# Minibinder variants against a Plateaulakevirus head protein

The target is the head stabilization/decoration protein of Plateaulakevirus.

Target sequence: MNRLESVSQFYSDLVLGVVEASDIGYSVEEVSVTWAASMAAGALLKADGTWAAIADAANVASVLIDARVTREAQDFVVGTQYKLVVAKRALTLNKNLLKFSDGAINAAGVTALEAKGIKVTDKVVG

Starting binder: GLPPLTDEEEAMVMNFLLNYGYRKMPKLPEEERLELAKKLKKRLEEWLRENKDKGATLDDMEKYFDEALEEEREEWKRRHQ

Predicted starting complex, target first:
């Protein structure tokens, strides 16, 4: 059982803002994501739905934001594709939770996201 | 009245709509989806204000959303018969 007090921190920690609720269908999309070991919400994705490495920073197309990957992580099989919700544009995300497959987001990753209209800002997570 | 939600609580409702709500909403023209999402956002905010201090769970929020969505969809159908 997931009490709102314990889940609300997690939900509010990654997506920090949306331009307006009216943009929900503009800002997010369900895409095919290839599951990888240790993948979590905040994963930086290439257009083909695979987890970007640091070397792929210029090719970042979206960010994994689907809460099911946290709640149902045990049900996900490495290498299998799943239809998951990703952030595409017009959102503000917590920089501290954004990850390449081989490390935290860097300046190149931030630039790639900002070019897509995704703002990235620091927020201390508790 | 009940106190306004904190910024963190408002973000939680927004995140819920972007995740659970987005997946559950019918495939509608963008303007209709936006109108529906605005109505559901207000209903979820009110529900959260009333329930957050009573041991409510994410499952409770999902159940409330499913019921609210069905009510709004039935109202929409009546307007467009």

All structures and outcomes here are computed predictions, untested by experiment.

## D59E

Would swapping the starting binder, our reference, for the D59E variant improve predicted binding? No, it's a lateral change. In binder helix 3, D59 has no steady partner, while the longer glutamate hydrogen-bonds to target N2. Binder M61 meanwhile loses target L4. The reference stays.

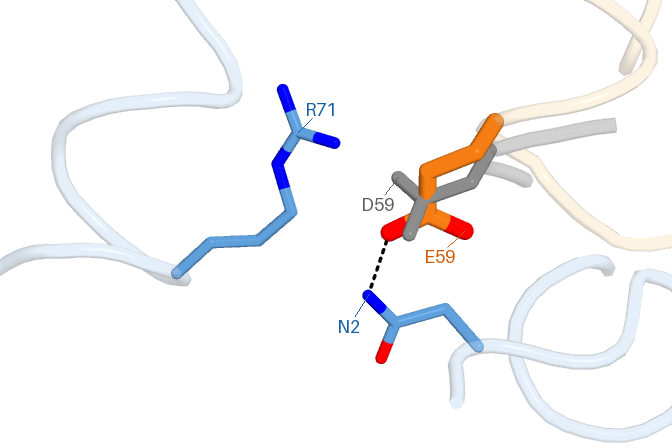
D59E near target N2 and R71, with the old side chain gray, the new one orange and target residues blue. In every panel, a dashed line is a polar contact in that particular model; only those that persist from model to model count as bonds in the text.

## L18E + R23K

Is L18E + R23K expected to strengthen binding? No, it probably weakens it. In binder helix 1, L18 rests against target I24, V28 and L91, and R23 against target R68 and V85. The variant cannot be placed reliably and is dropped. Burying a charge in a hydrophobic patch is a plausible cause, though R23K may contribute.

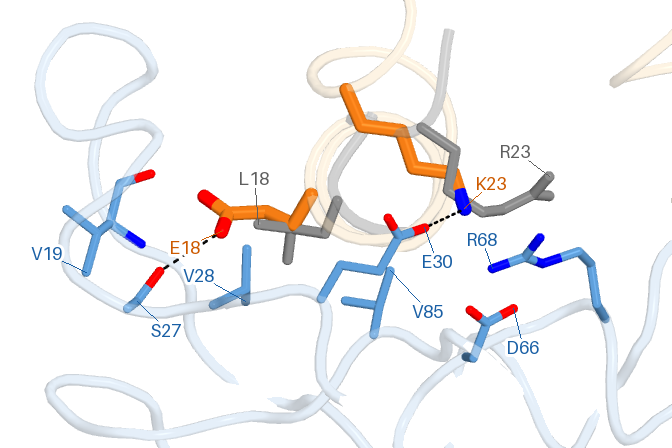
L18E + R23K with target V28, E30, D66, R68 and V85.

## L34K + A56P

With L34K + A56P, would the modelled binder hold on more firmly? No, about as firmly as before. In binder helix 2, lysine adds a salt bridge where leucine simply touches target D23. The loop proline keeps alanine's backbone hydrogen bond to target L4 and also leans against it. Despite the added contacts, neither mutation is kept.

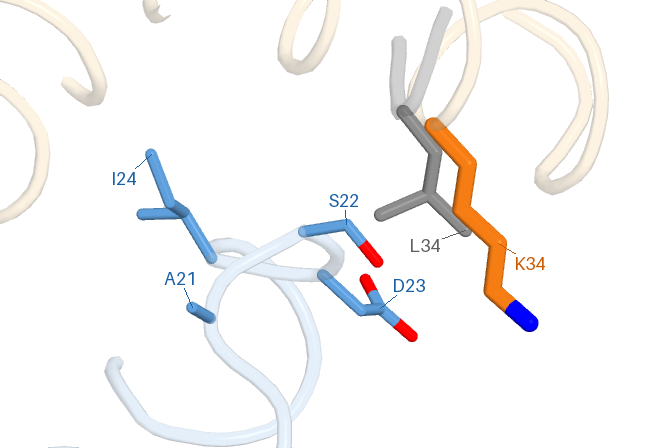
L34K beside target A21, S22, D23 and I24.

## E8K + A11R

Would E8K + A11R improve on the reference? Yes, it's a predicted improvement. In binder helix 1, A11 touches only target S12, whereas arginine also reaches target L16 and hydrogen-bonds to the target backbone at S12 and V125. Binder K8 settles against target S12, which glutamate only grazes. Either mutation could be responsible, and both enter the reference.

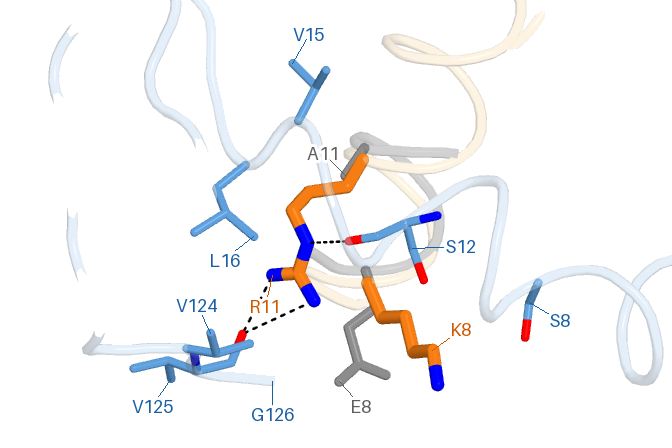
E8K + A11R with target S12, L16 and V125.

## Y22L

Is Y22L predicted to tighten binding? No, it's probably neutral. The helix 1 tyrosine covers target I24, G25, V28 and E29, and leucine trades G25 for target V85. The aromatic ring therefore seems dispensable if a hydrophobic side chain replaces it. The reference keeps tyrosine.

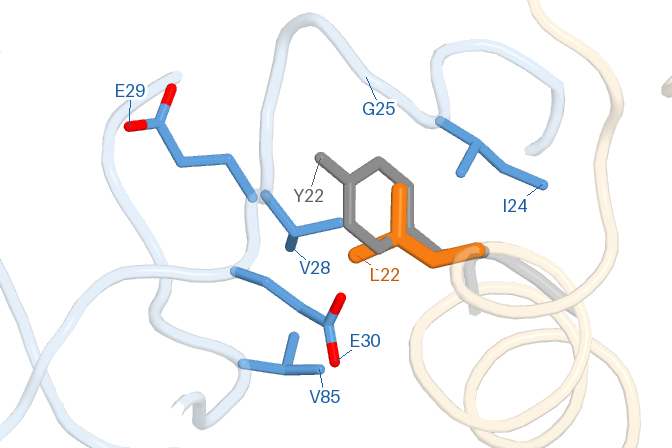
Y22L among target I24, G25, V28, E29 and V85.

## K8E + M14E

If the binder carried K8E + M14E, would its predicted grip be firmer? No, less firm. Binder M14 lies along the target strand from V15 to V18, but glutamate only brushes V18. Binder position 8 exchanges contact with target S12 for a hydrogen bond to target S8. Lost hydrophobic cover may explain the setback, and the pair is discarded.

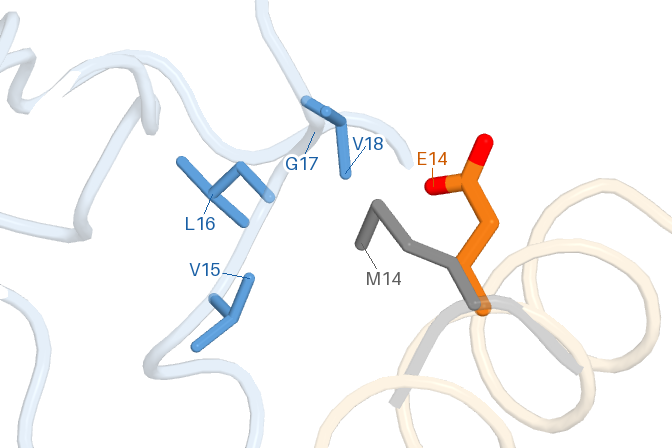
M14E beside target V15, L16, G17 and V18.

## R23D + T57H

Would moving to R23D + T57H improve the design? No, it's a large predicted setback. In the reference, binder R23 meets target R68 and V85, and loop residue T57 skims target N2, R3 and L4. The variant's placement is too uncertain for contacts to explain the loss, and it is set aside.

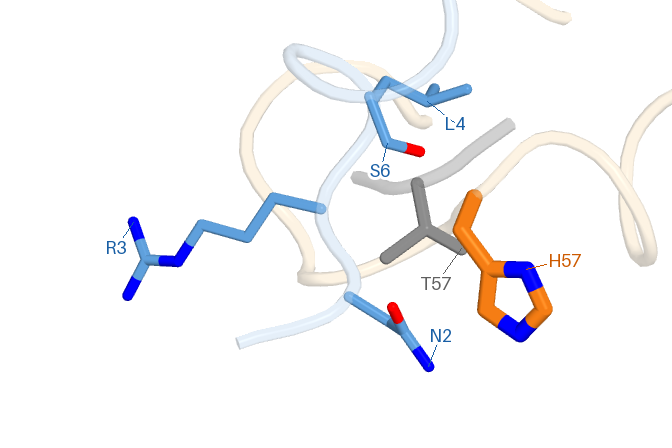
T57H near target N2, R3, L4 and S6.

## D7P + E30K

Should we expect D7P + E30K to strengthen binding? Yes, most likely. Binder D7 grazes target V125, while proline sits against target G126. In helix 2, binder E30 lies near the similarly charged target D23, which lysine touches only lightly. Relieved repulsion and new packing could each help, and both mutations join the reference.

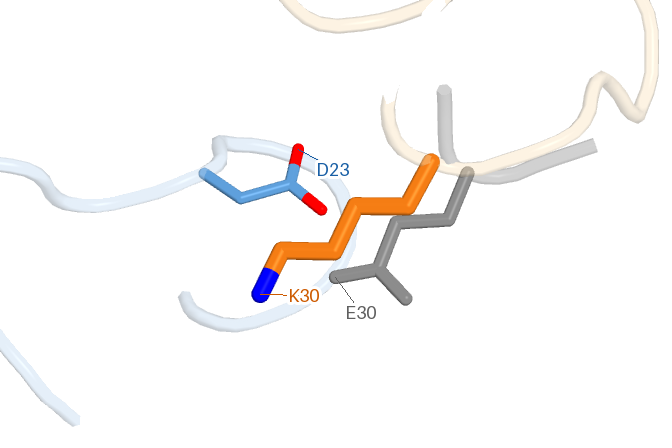
E30K beside target D23.

## R23E

With R23E, would the modelled binder hold the target more firmly? No, far less firmly. Binder R23 lies against target E30, R68 and V85, despite sharing R68's charge. Glutamate gives up that packing and brings a negative charge near target E30, so repulsion probably compounds the loss. Arginine stays.

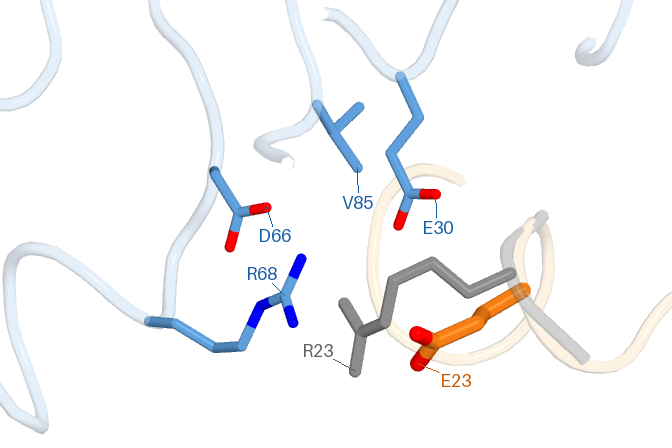
R23E with target E30, D66, R68 and V85.

## L17P

Would L17P make a better reference? No, the computed setback is large. Leucine and proline alike scarcely reach target I24, but proline lacks the backbone NH a helix needs and may distort helix 1. Although some contacts form elsewhere, binder M14 loses target V15, and binder A56 loses its backbone bond to target L4.

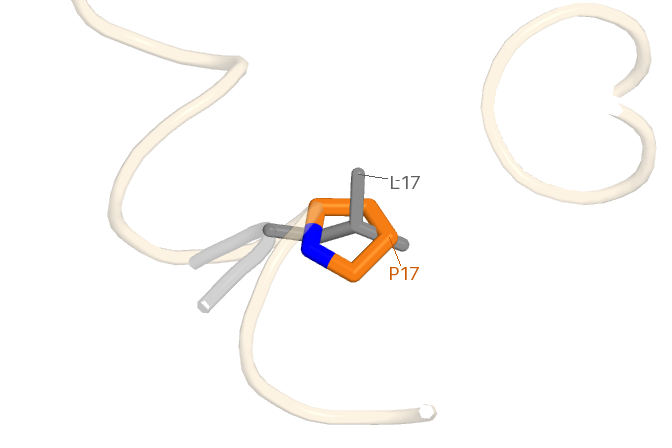
L17P, with no target residue close enough to be drawn.

## P26K

Is P26K predicted to strengthen binding? Yes, by a wide margin. In binder helix 1, P26 has no lasting target contact, whereas lysine forms a salt bridge with target E30. Binder R23 also gains one with target D66. Charge pairing probably helps, as may removing a proline from the helix. This variant becomes the reference.

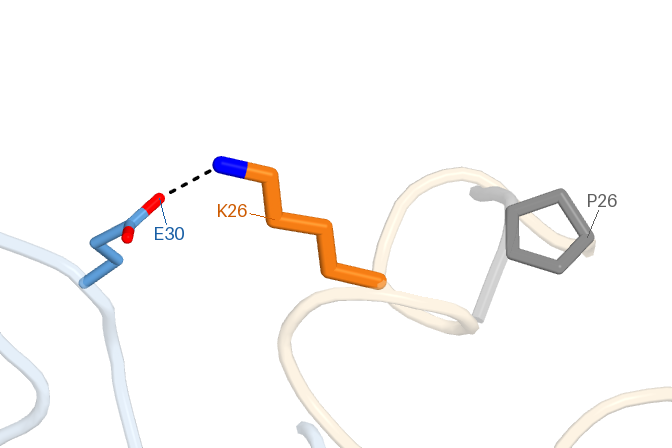
P26K beside target E30, with the old binder laid onto the new pose.

## M14I + N19I

Would M14I + N19I give a firmer predicted hold? No, a looser one. At binder position 14, branched isoleucine retains only a glancing contact with target V18 from methionine's broad cover of the strand. Binder I19 meets target I65 and D66 but forfeits asparagine's hydrogen bond to the target A67 backbone. Either loss could matter, and the reference stands.

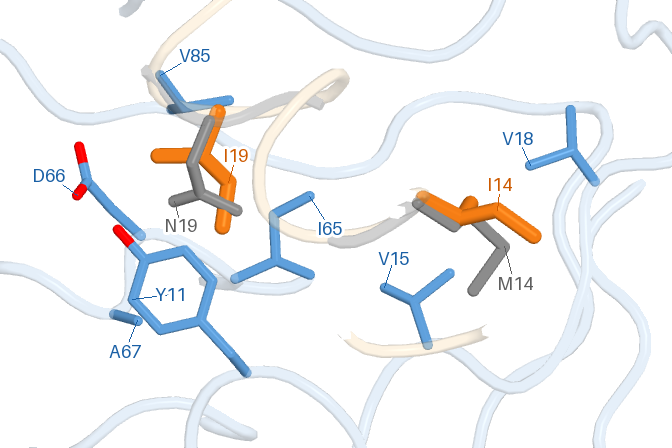
M14I + N19I with target V15, V18, I65, D66 and A67.

## N19R + R23T

Would exchanging the reference for N19R + R23T help? No, it's a major predicted setback. Where binder N19 bonds to target A67, arginine adds hydrogen bonds to the target backbone at F10 and I65, plus packing. However, the short T23 loses the salt bridge to target D66 and only skims target E30, R68 and V85, which may outweigh those gains.

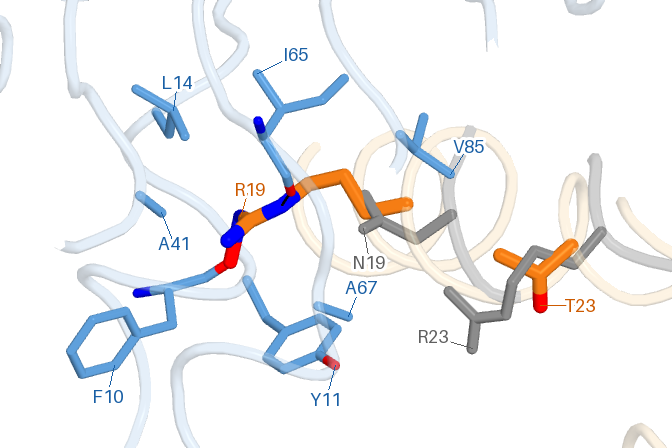
N19R + R23T with target F10, L14, I65, A67 and V85.

## A56W + T57Y

Is A56W + T57Y expected to bind more tightly? No, probably more weakly. Binder W56 touches target L4 and V7 but loses alanine's backbone bond to L4. Of threonine's target partners M1, N2 and R3, tyrosine retains only R3. Binder L58 also loses its backbone bond to target N2, suggesting that the added bulk displaces the loop. Neither mutation is kept.

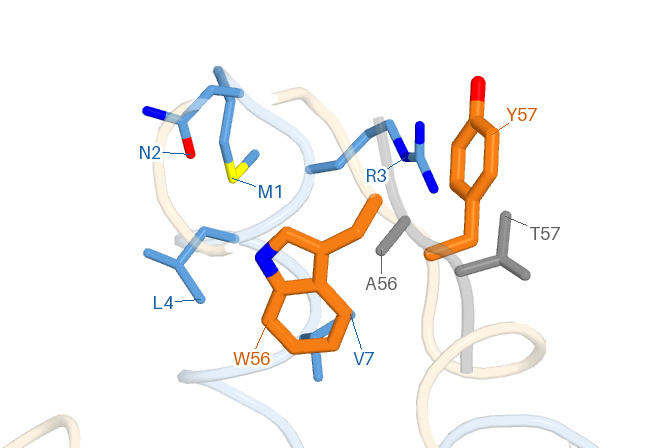
A56W + T57Y with target M1, N2, R3, L4 and V7.

## N15M + N19L

If it carried N15M + N19L, would the modelled binder grip more firmly? No, less firmly. The helix 1 asparagines hydrogen-bond to the target backbone, N15 at target Y11 and V15, and N19 at target A67. Their replacements touch those residues and target I65, but nonpolar side chains cannot supply the bonds. Packing appears a poor substitute, and both asparagines stay.

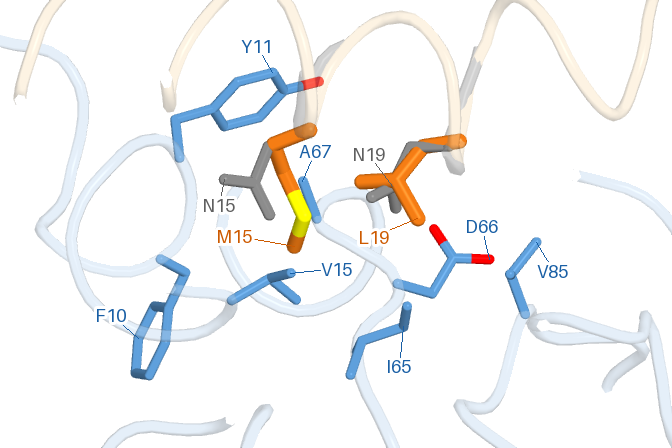
N15M + N19L with target Y11, V15, I65 and A67.

## R11F

Would switching to R11F improve predicted binding? No, it's a large setback. Phenylalanine preserves contact with target S12 and L16 but cannot make arginine's hydrogen bonds to the target backbone at S12 and V125. This suggests that the binder needs arginine's polar tip as well as its bulk, and R11 remains.

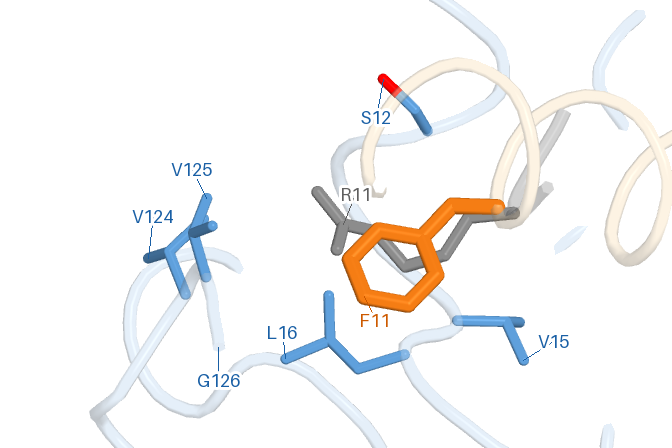
R11F near target S12, L16 and V125.

## Y22K + R23E

Is Y22K + R23E predicted to strengthen binding? No, it probably weakens it greatly. Binder Y22 spans target I24, G25, V28, E29 and E30, while lysine keeps only V28. Binder E23 loses the salt bridge to target D66 and again faces the negative target E30. The result echoes R23E alone, leaving lysine's share unclear. The reference is unchanged.

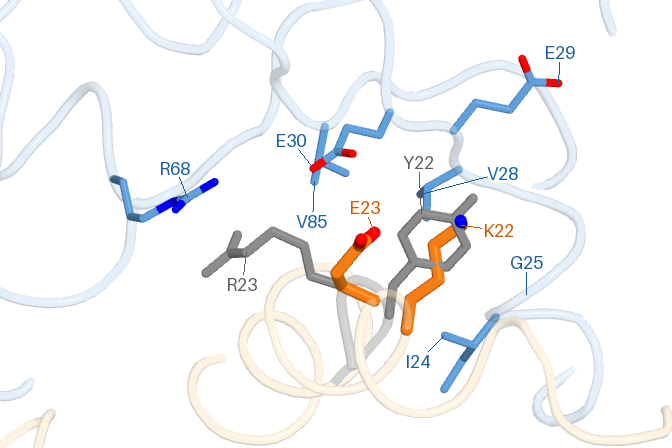
Y22K + R23E with target I24, V28, E30, R68 and V85.

## What this target wants from a binder

The best design carries D7P + E8K + A11R + P26K + E30K and is predicted to be far better than the start.

Final binder: GLPPLTPKEERMVMNFLLNYGYRKMKKLPKEERLELAKKLKKRLEEWLRENKDKGATLDDMEKYFDEALEEEREEWKRRHQ

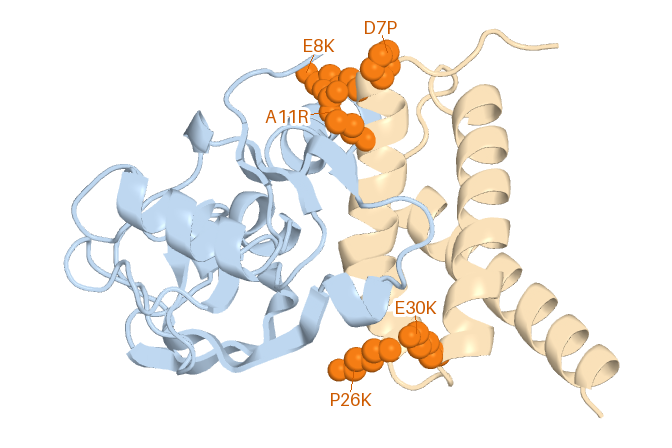
The final complex, with the target pale blue, the binder pale orange and side chains that differ from the start as orange spheres.

The predictions favor a helix 1 that combines hydrophobic cover with hydrogen bonds to the target backbone. Binder M12, M14, L18 and Y22 supply the cover, with leucine about as good at 22. Binder R11, N15 and N19 supply the bonds, and variants with nonpolar replacements there fare worse.

They also favor positive charge facing the target's acidic residues: binder R23 and K26 toward target D66 and E30, and binder K30 and R33 toward target D23. At the target's N-terminus, they favor the binder's A56, T57 and L58 loop, whose backbone pairs with target N2 and L4.

The clearest predicted liabilities in the binder are glutamate at 23, proline at 17 and phenylalanine at 11. Paired mutations also argue, less directly, against acids at 14 or 18, isoleucine at 14 and bulky aromatics at 56 and 57.